Scientist: The target is a DivIVA domain-containing protein from Arthrobacter, possibly a single domain of it: MVTARPRGTAFARVDRAALGYAPRQVDRFLARVPVEDAAGQGEAGSTPGSTGGSTGGVLASNEVRTTVFDPAKGGYDPQAVDADLDRLEDELARDERDRVIAARGADAWLRELEETVAILHRRLRRGAGKRFRRPAKERTRSYHVGDVDRLCEDVLQYLDHDAPLGVDDVRHAVFREARGADGYEENQVDAFLDRVIGLLKAIA

The starting nanobody is: EVQLQASGGGLVQAGGSLRLSCAASRSLSEFVYLGWYRQAPGKQRELVASIFLGTPYNYPDSVKGRFAISRDNAENTVYLQMNSLKPEDTAVYYCNTRDPSGRSFWGQGTQVTVSS

The predicted pose of the binder on its target:
Amino acid sequence: MVTARPRGTAFARVDRAALGYAPRQVDRFLARVPVEDAAGQGEAGSTPGSTGGSTGGVLASNEVRTTVFDPAKGGYDPQAVDADLDRLEDELARDERDRVIAARGADAWLRELEETVAILHRRLRRGAGKRFRRPAKERTRSYHVGDVDRLCEDVLQYLDHDAPLGVDDVRHAVFREARGADGYEENQVDAFLDRVIGLLKAIA
Amino acid sequence: EVQLQASGGGLVQAGGSLRLSCAASRSLSEFVYLGWYRQAPGKQRELVASIFLGTPYNYPDSVKGRFAISRDNAENTVYLQMNSLKPEDTAVYYCNTRDPSGRSFWGQGTQVTVSS
């Protein structure tokens, strides 16, 4: 169920000289969430374990995760906005899961999650330094291998040994910049992490 | 390579309770999936309850609210608590585990018979 947001709720502002998120952009984005008086809208959402995508019109969980806002002096406090977006992302993901289960049954949903786990596990088992492609062009921005592998090891310990791992551990991860083949190709890492996030949101 | 020993079945009157146990030869933390299945004579095996990455779920509507899956990692044992048993719950019950690579392991079954 998509959670309705009360009209007129505003985020705290940062100091007039400090940079926050552009209030008009935040307000415009959040206006897409059904207001308190509107019934929740059920459209086909992403299946569990698949790469997430918006089906148009209705706000998808993955769209919340990938949204960015311009800086603005005296804008909304970024920490407050980000916390609200994380809550919204989680609520939308739960609603999307519930719709898939209602439409296709829990068994089909679970089998897709198991397939996702197997795909993730195969890549993780490649070992440190070998998990992702390296860009061929020397000036291409890439992700620091050690930082990516550290997160990947956390995911592997979660899958192999039931070590704790939360959605926030993955969706807030940051990696140092590298160049060319000194790092992992950003698009491949991002796609992998999207799958990990999708799995963790589906079972939350 | 992984051995699973299911136990705790038996004969019980309708309305009664049983707790099934499945002892694993390895740490339960090595598995992403823990499940209980049942098979009545002449029927297909069906999933009854599972734990997937720590989240429990009961599949048939007919067992919701009556059956509960749980685990004890210290004892490497998965449980199925069965309450308010009905004659239609009569079946051989099997435990199953799956590891992150998709390997599946089955225990021998334990018979549950519910008399009316």

With each chain numbered sequentially, how does it sit?

Colleague: It lies against target helices. From CDR2, Phe52 and Leu53 cover a largely hydrophobic target patch, and Thr55 hydrogen-bonds to the backbone of target Ile203. Binder Arg98 and Arg71 form salt bridges with target Glu114 and Asp162, respectively. Nothing here is assayed; all structures and binding effects are model predictions.

Scientist: Binder Tyr57, in CDR2, has no lasting target contact. What does p.Tyr57Ile do?

Colleague: Predicted binding is about unchanged, so tyrosine stays. Isoleucine meets target Trp109 and Leu110, but binder Thr55 and Tyr59 lose their contacts, perhaps cancelling the gain.

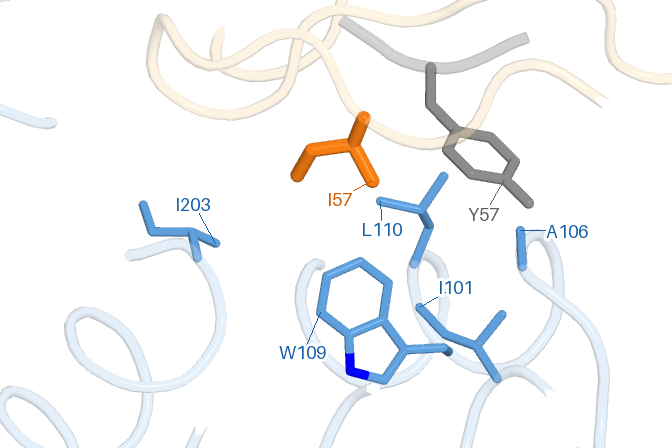
The p.Tyr57Ile site, with the old side chain gray, the new one orange, and target residues including Trp109 and Leu110 blue. Here and below, any dashes link polar atoms that lie close in one sampled model; the description keeps to bonds found in a majority of the models.

Scientist: In CDR3, Ser101 grazes target Ala118 and His121. What about p.Ser101His?

Colleague: That mutant is far less likely to bind, by the model. No reliable placement emerges; the ring may need more room than this spot offers.

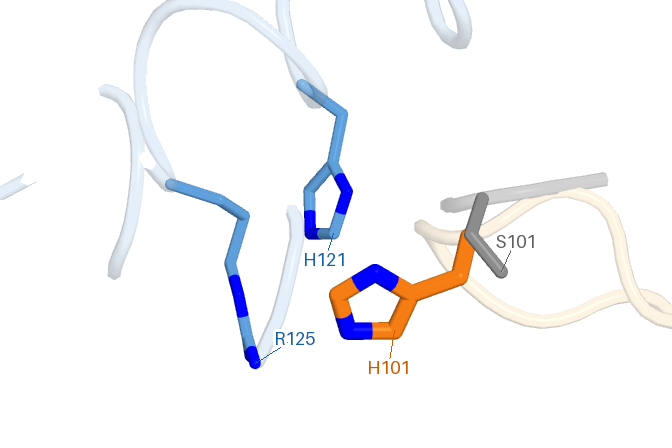
Substitution p.Ser101His beside target His121 and Arg125.

Scientist: Binder Leu53 rests against target Tyr158, Leu199 and Ile203. How does p.Leu53Pro fare?

Colleague: It is expected to hurt greatly. The binding arrangement becomes uncertain, possibly because proline has less reach and constrains the backbone.

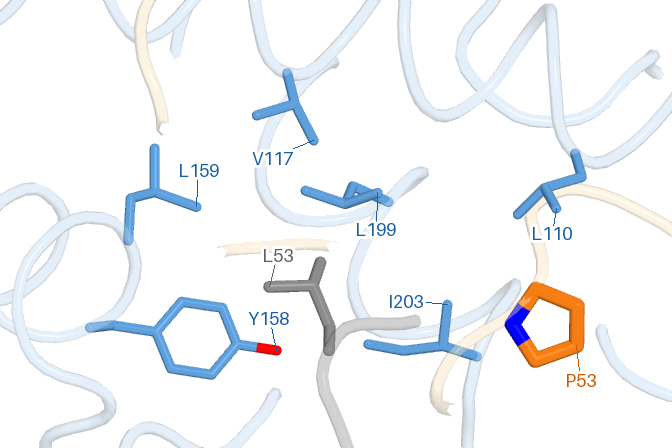
Substitution p.Leu53Pro with target Tyr158, Leu199 and Ile203.

Scientist: Binder Phe52 contacts target Leu110, Leu113, Glu114, Leu199 and Ile203. And p.Phe52Tyr?

Colleague: The model makes binding less likely. Tyrosine keeps all those partners except Leu199, and binder Thr55 loses its hydrogen bond. The added hydroxyl probably suits this greasy patch poorly.

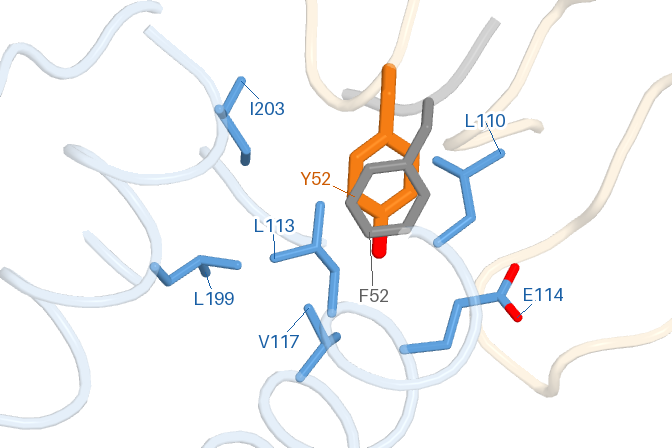
Substitution p.Phe52Tyr among target Leu110, Leu113 and Leu199.

Scientist: Back at binder Tyr57, with no steady partner, what of p.Tyr57Ala?

Colleague: It is expected to hurt badly. Alanine has no steady partner either, but the nanobody shifts, and its Leu53 loses target Leu199. Since isoleucine is tolerated, bulk here may support the loop.

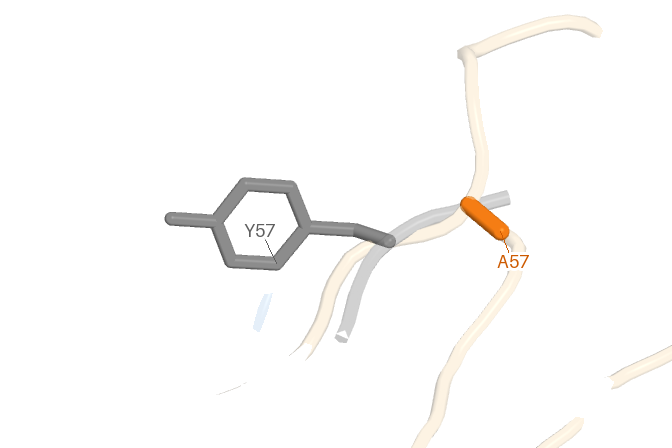
The binder's p.Tyr57Ala site.

Scientist: What if p.Phe52Leu replaces the ring lying against target Leu110 and Leu113?

Colleague: Binding becomes far less likely, by the model. There is no dependable pose, suggesting that hydrophobicity cannot replace the ring's broad, flat shape.

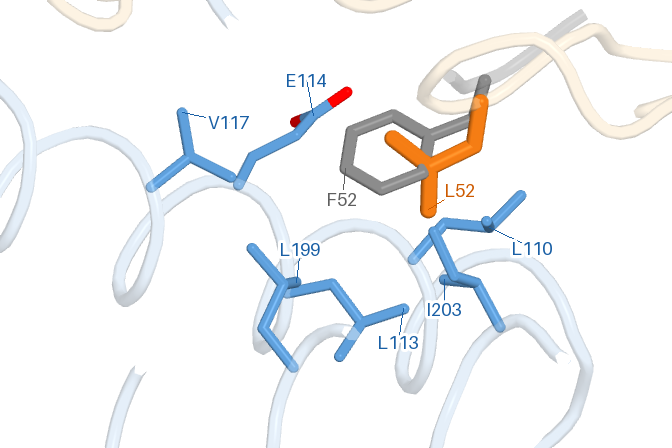
Substitution p.Phe52Leu among target Leu110, Leu113 and Ile203.

Scientist: Tyr33, in CDR1, only brushes target Leu110 and Glu114. What happens with p.Tyr33Ile?

Colleague: It is expected to make little difference and is not kept. Isoleucine sits against both residues, while binder Phe52 loses target Glu114 and binder Tyr59 loses target Leu110, plausibly an even trade.

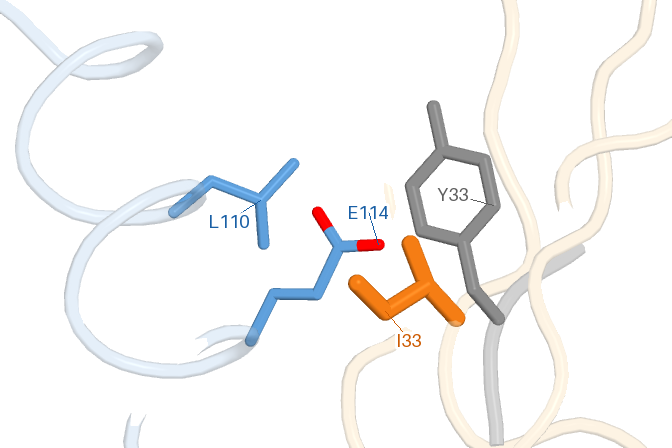
Substitution p.Tyr33Ile beside target Leu110 and Glu114.

Scientist: And p.Tyr33Trp, at that same light contact?

Colleague: This mutant is much less likely to bind, by the model. It finds no convincing placement; the larger ring may crowd the interface.

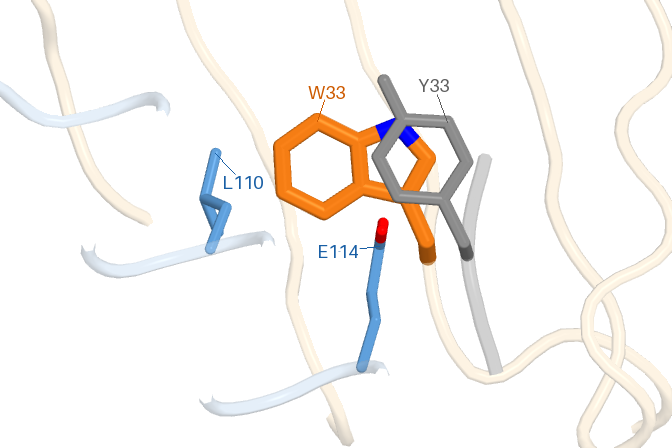
Substitution p.Tyr33Trp beside target Leu110 and Glu114.

Scientist: What does p.Leu53Ile do where leucine meets target Tyr158, Leu199 and Ile203?

Colleague: It is expected to hurt severely, leaving the pose unresolved. The side chains are equal in size, so branching nearer the backbone may be the problem.

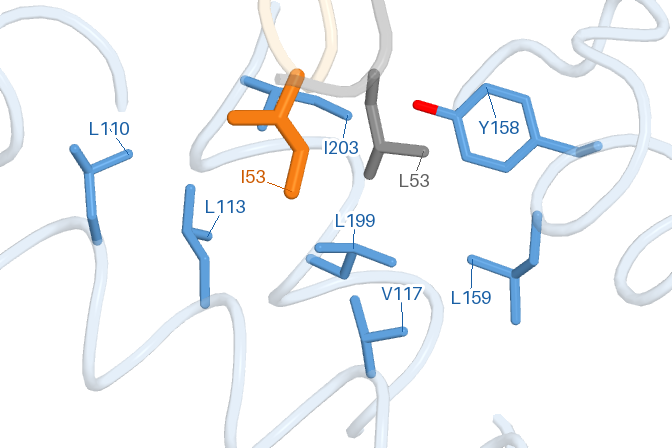
Substitution p.Leu53Ile with target Tyr158, Leu199 and Ile203.

Scientist: Tyr59, in CDR2, leans on target Ala106 and Leu110. How about p.Tyr59Lys?

Colleague: By the model, it is less likely to bind. Lysine merely skims target Asp107, which probably cannot repay the lost aromatic packing.

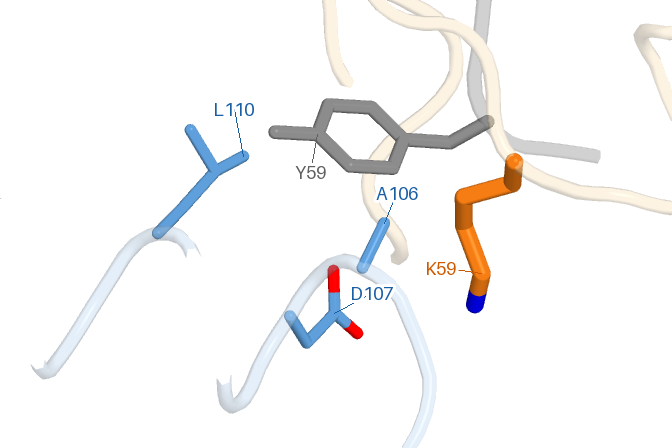
Substitution p.Tyr59Lys near target Ala106, Asp107 and Leu110.

Scientist: And p.Leu53Val, replacing the leucine against target Tyr158, Leu199 and Ile203?

Colleague: The model makes binding far less likely, with no trustworthy pose. Valine is shorter and branches early like isoleucine, so this site seems to need leucine's reach and shape.

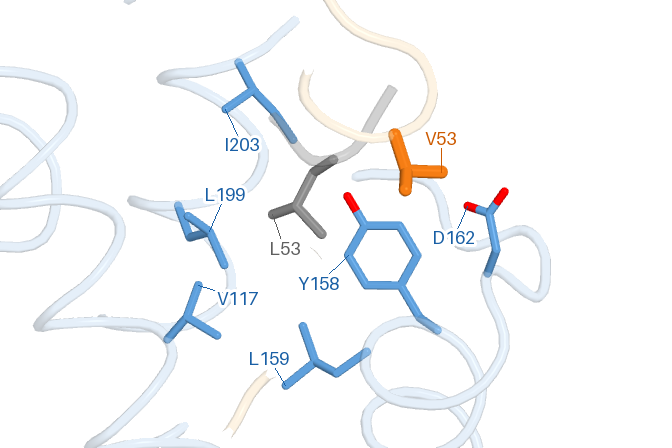
Substitution p.Leu53Val with target Tyr158, Leu199 and Ile203.

Scientist: Asn58, in CDR2, makes no consistent target contact. What does p.Asn58Ile give?

Colleague: It is expected to help, and this mutant replaces the start as the best design so far. Isoleucine has no consistent contact either, though binder Tyr57 gains a hydrogen bond to the backbone of target Ile203. The benefit may be indirect, through loop shape.

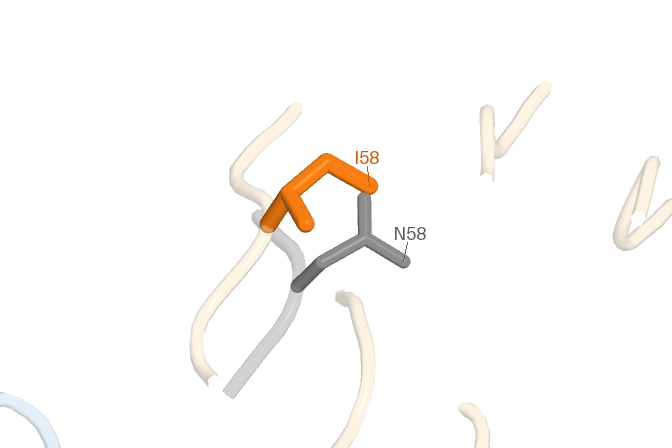
The binder's p.Asn58Ile site.

Scientist: In that design, binder Tyr33 rests on target Leu110. What does p.Tyr33Ile do now?

Colleague: Here it is expected to hurt. Isoleucine contacts target Leu110 and Glu114, and packing grows elsewhere, so the contacts do not explain the decline.

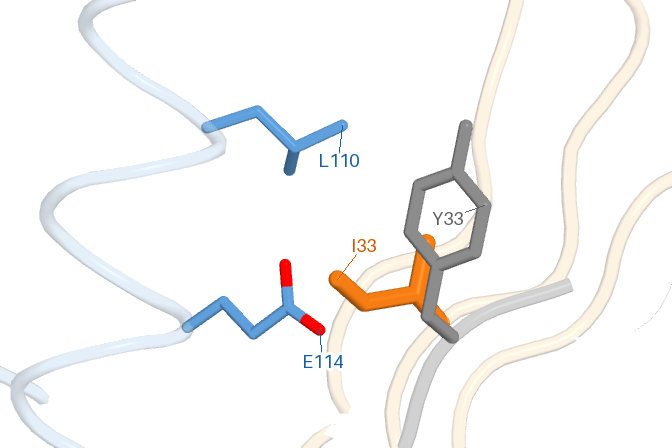
Substitution p.Tyr33Ile with target Leu110 and Glu114.

Scientist: Binder Tyr59 still lies against target Ala106 and Leu110. What about p.Tyr59Trp?

Colleague: It is about as likely to bind, by the model, so tyrosine remains. Tryptophan adds target Ile101 and Trp109, while binder Pro100 loses target Leu159. Either aromatic seems adequate.

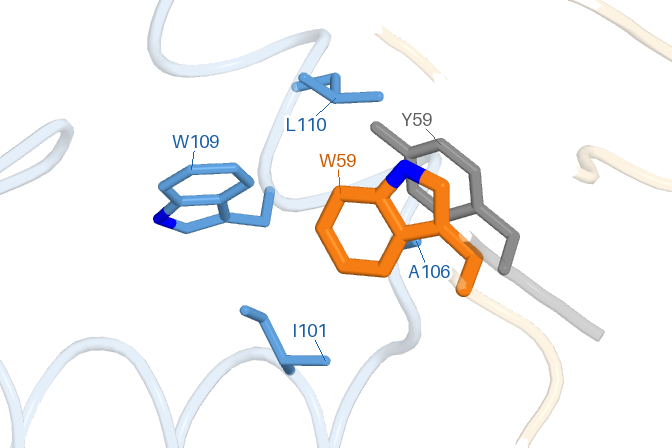
Substitution p.Tyr59Trp among target Ile101, Ala106, Trp109 and Leu110.

Scientist: Binder Phe52 now touches target Leu110, Leu113, Glu114 and Ile203. How does p.Phe52Tyr fare alongside binder Ile58?

Colleague: It is expected to hurt greatly. Of those partners, only Leu113 and Ile203 remain, and CDR3 loses some packing too. Again, the hydroxyl may unseat the ring.

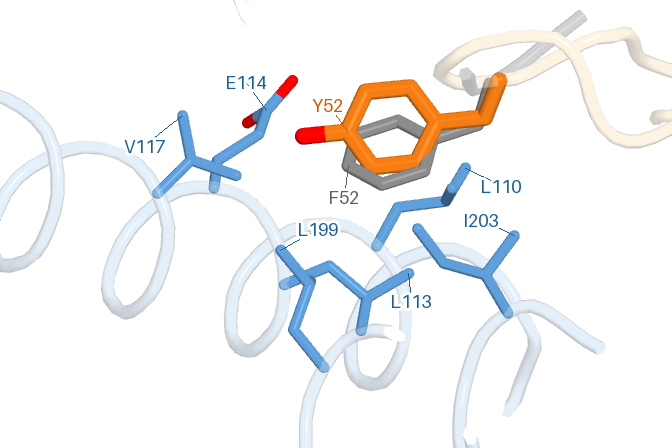
Substitution p.Phe52Tyr among target Leu110, Leu113, Glu114 and Ile203.

Scientist: Pro56, in CDR2, has no stable target partner. And p.Pro56Leu?

Colleague: This mutant is more likely to bind, by the model, making p.Pro56Leu+p.Asn58Ile the best design so far. Leucine reaches target Ile203, and binder Ile58 settles onto target Ala106 and Leu110. That hydrophobic packing apparently outweighs contacts lost by binder Tyr57 and Tyr59.

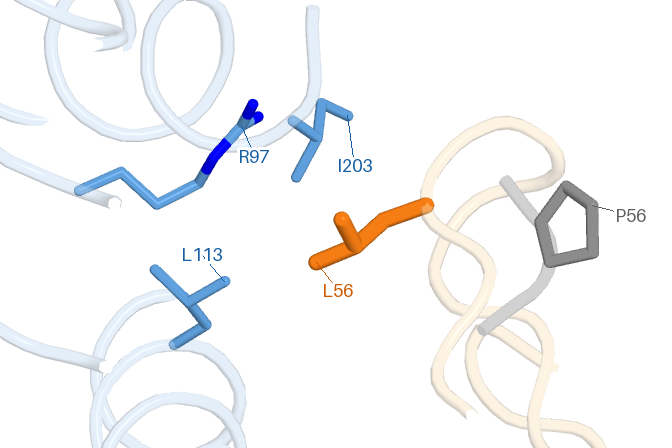
Substitution p.Pro56Leu near target Arg97, Leu113 and Ile203.

Scientist: Arg98, in CDR3, lies against target Glu114 in a salt bridge. What follows from p.Arg98Glu?

Colleague: Binding is far less likely, by the model. Glutamate holds no steady contact, the nanobody moves, and its Thr55 and Ile58 lose contacts. Replacing attraction with repulsion between like charges is the probable cause.

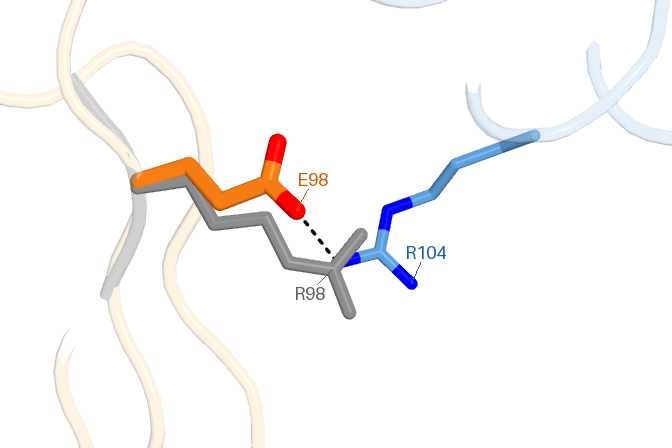
Substitution p.Arg98Glu with target Arg104.

Scientist: In the best design so far, binder Tyr33 lightly touches target Leu110 and Glu114. What about p.Tyr33Ser?

Colleague: It is expected to help and is kept. Serine hydrogen-bonds to target Glu114, and framework Leu47 meets target Ala106, Asp107 and Leu110, although binder Ser29 loses target His161. A small polar group may allow a closer fit while offering a bond that isoleucine cannot.

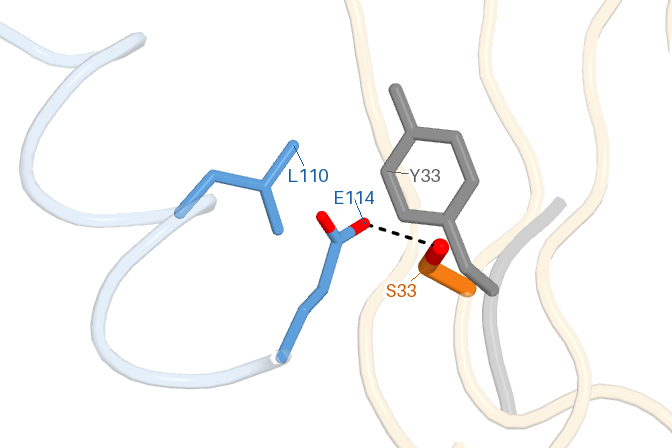
Substitution p.Tyr33Ser beside target Leu110 and Glu114.

Scientist: Which design comes out best overall?

Colleague: It is p.Tyr33Ser+p.Pro56Leu+p.Asn58Ile, which the model finds far more likely to bind than the start, with a confidently predicted interface: EVQLQASGGGLVQAGGSLRLSCAASRSLSEFVSLGWYRQAPGKQRELVASIFLGTLYIYPDSVKGRFAISRDNAENTVYLQMNSLKPEDTAVYYCNTRDPSGRSFWGQGTQVTVSS

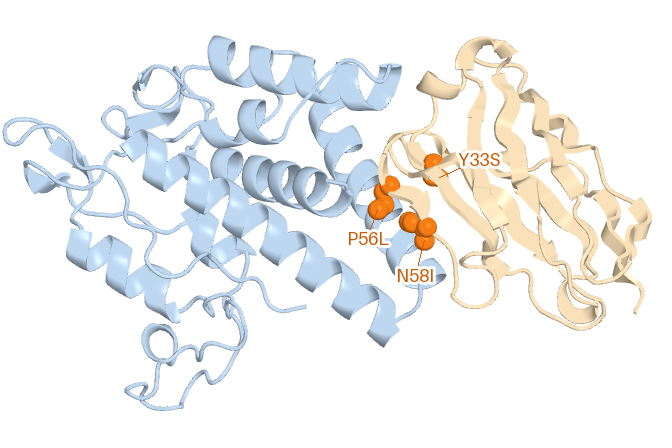
The whole final complex, with the target pale blue, the binder pale orange and the side chains of p.Tyr33Ser+p.Pro56Leu+p.Asn58Ile as orange spheres.

Scientist: What does this target want from a binder?

Colleague: The predictions favor a closely fitted hydrophobic center: binder Phe52 against target Leu110 and Leu113, and binder Leu53 against target Tyr158 and Leu159, both reaching target Leu199 and Ile203. Around it they favor aliphatic side chains at binder positions 56 and 58, bulk at 57 and an aromatic at 59. Target Glu114 is best met by binder Arg98's positive charge and Ser33's small hydroxyl side chain.

They argue against even conservative substitutions at binder positions 52 and 53, and against tryptophan at 33, alanine at 57, lysine at 59, a negative charge at 98 and histidine at 101.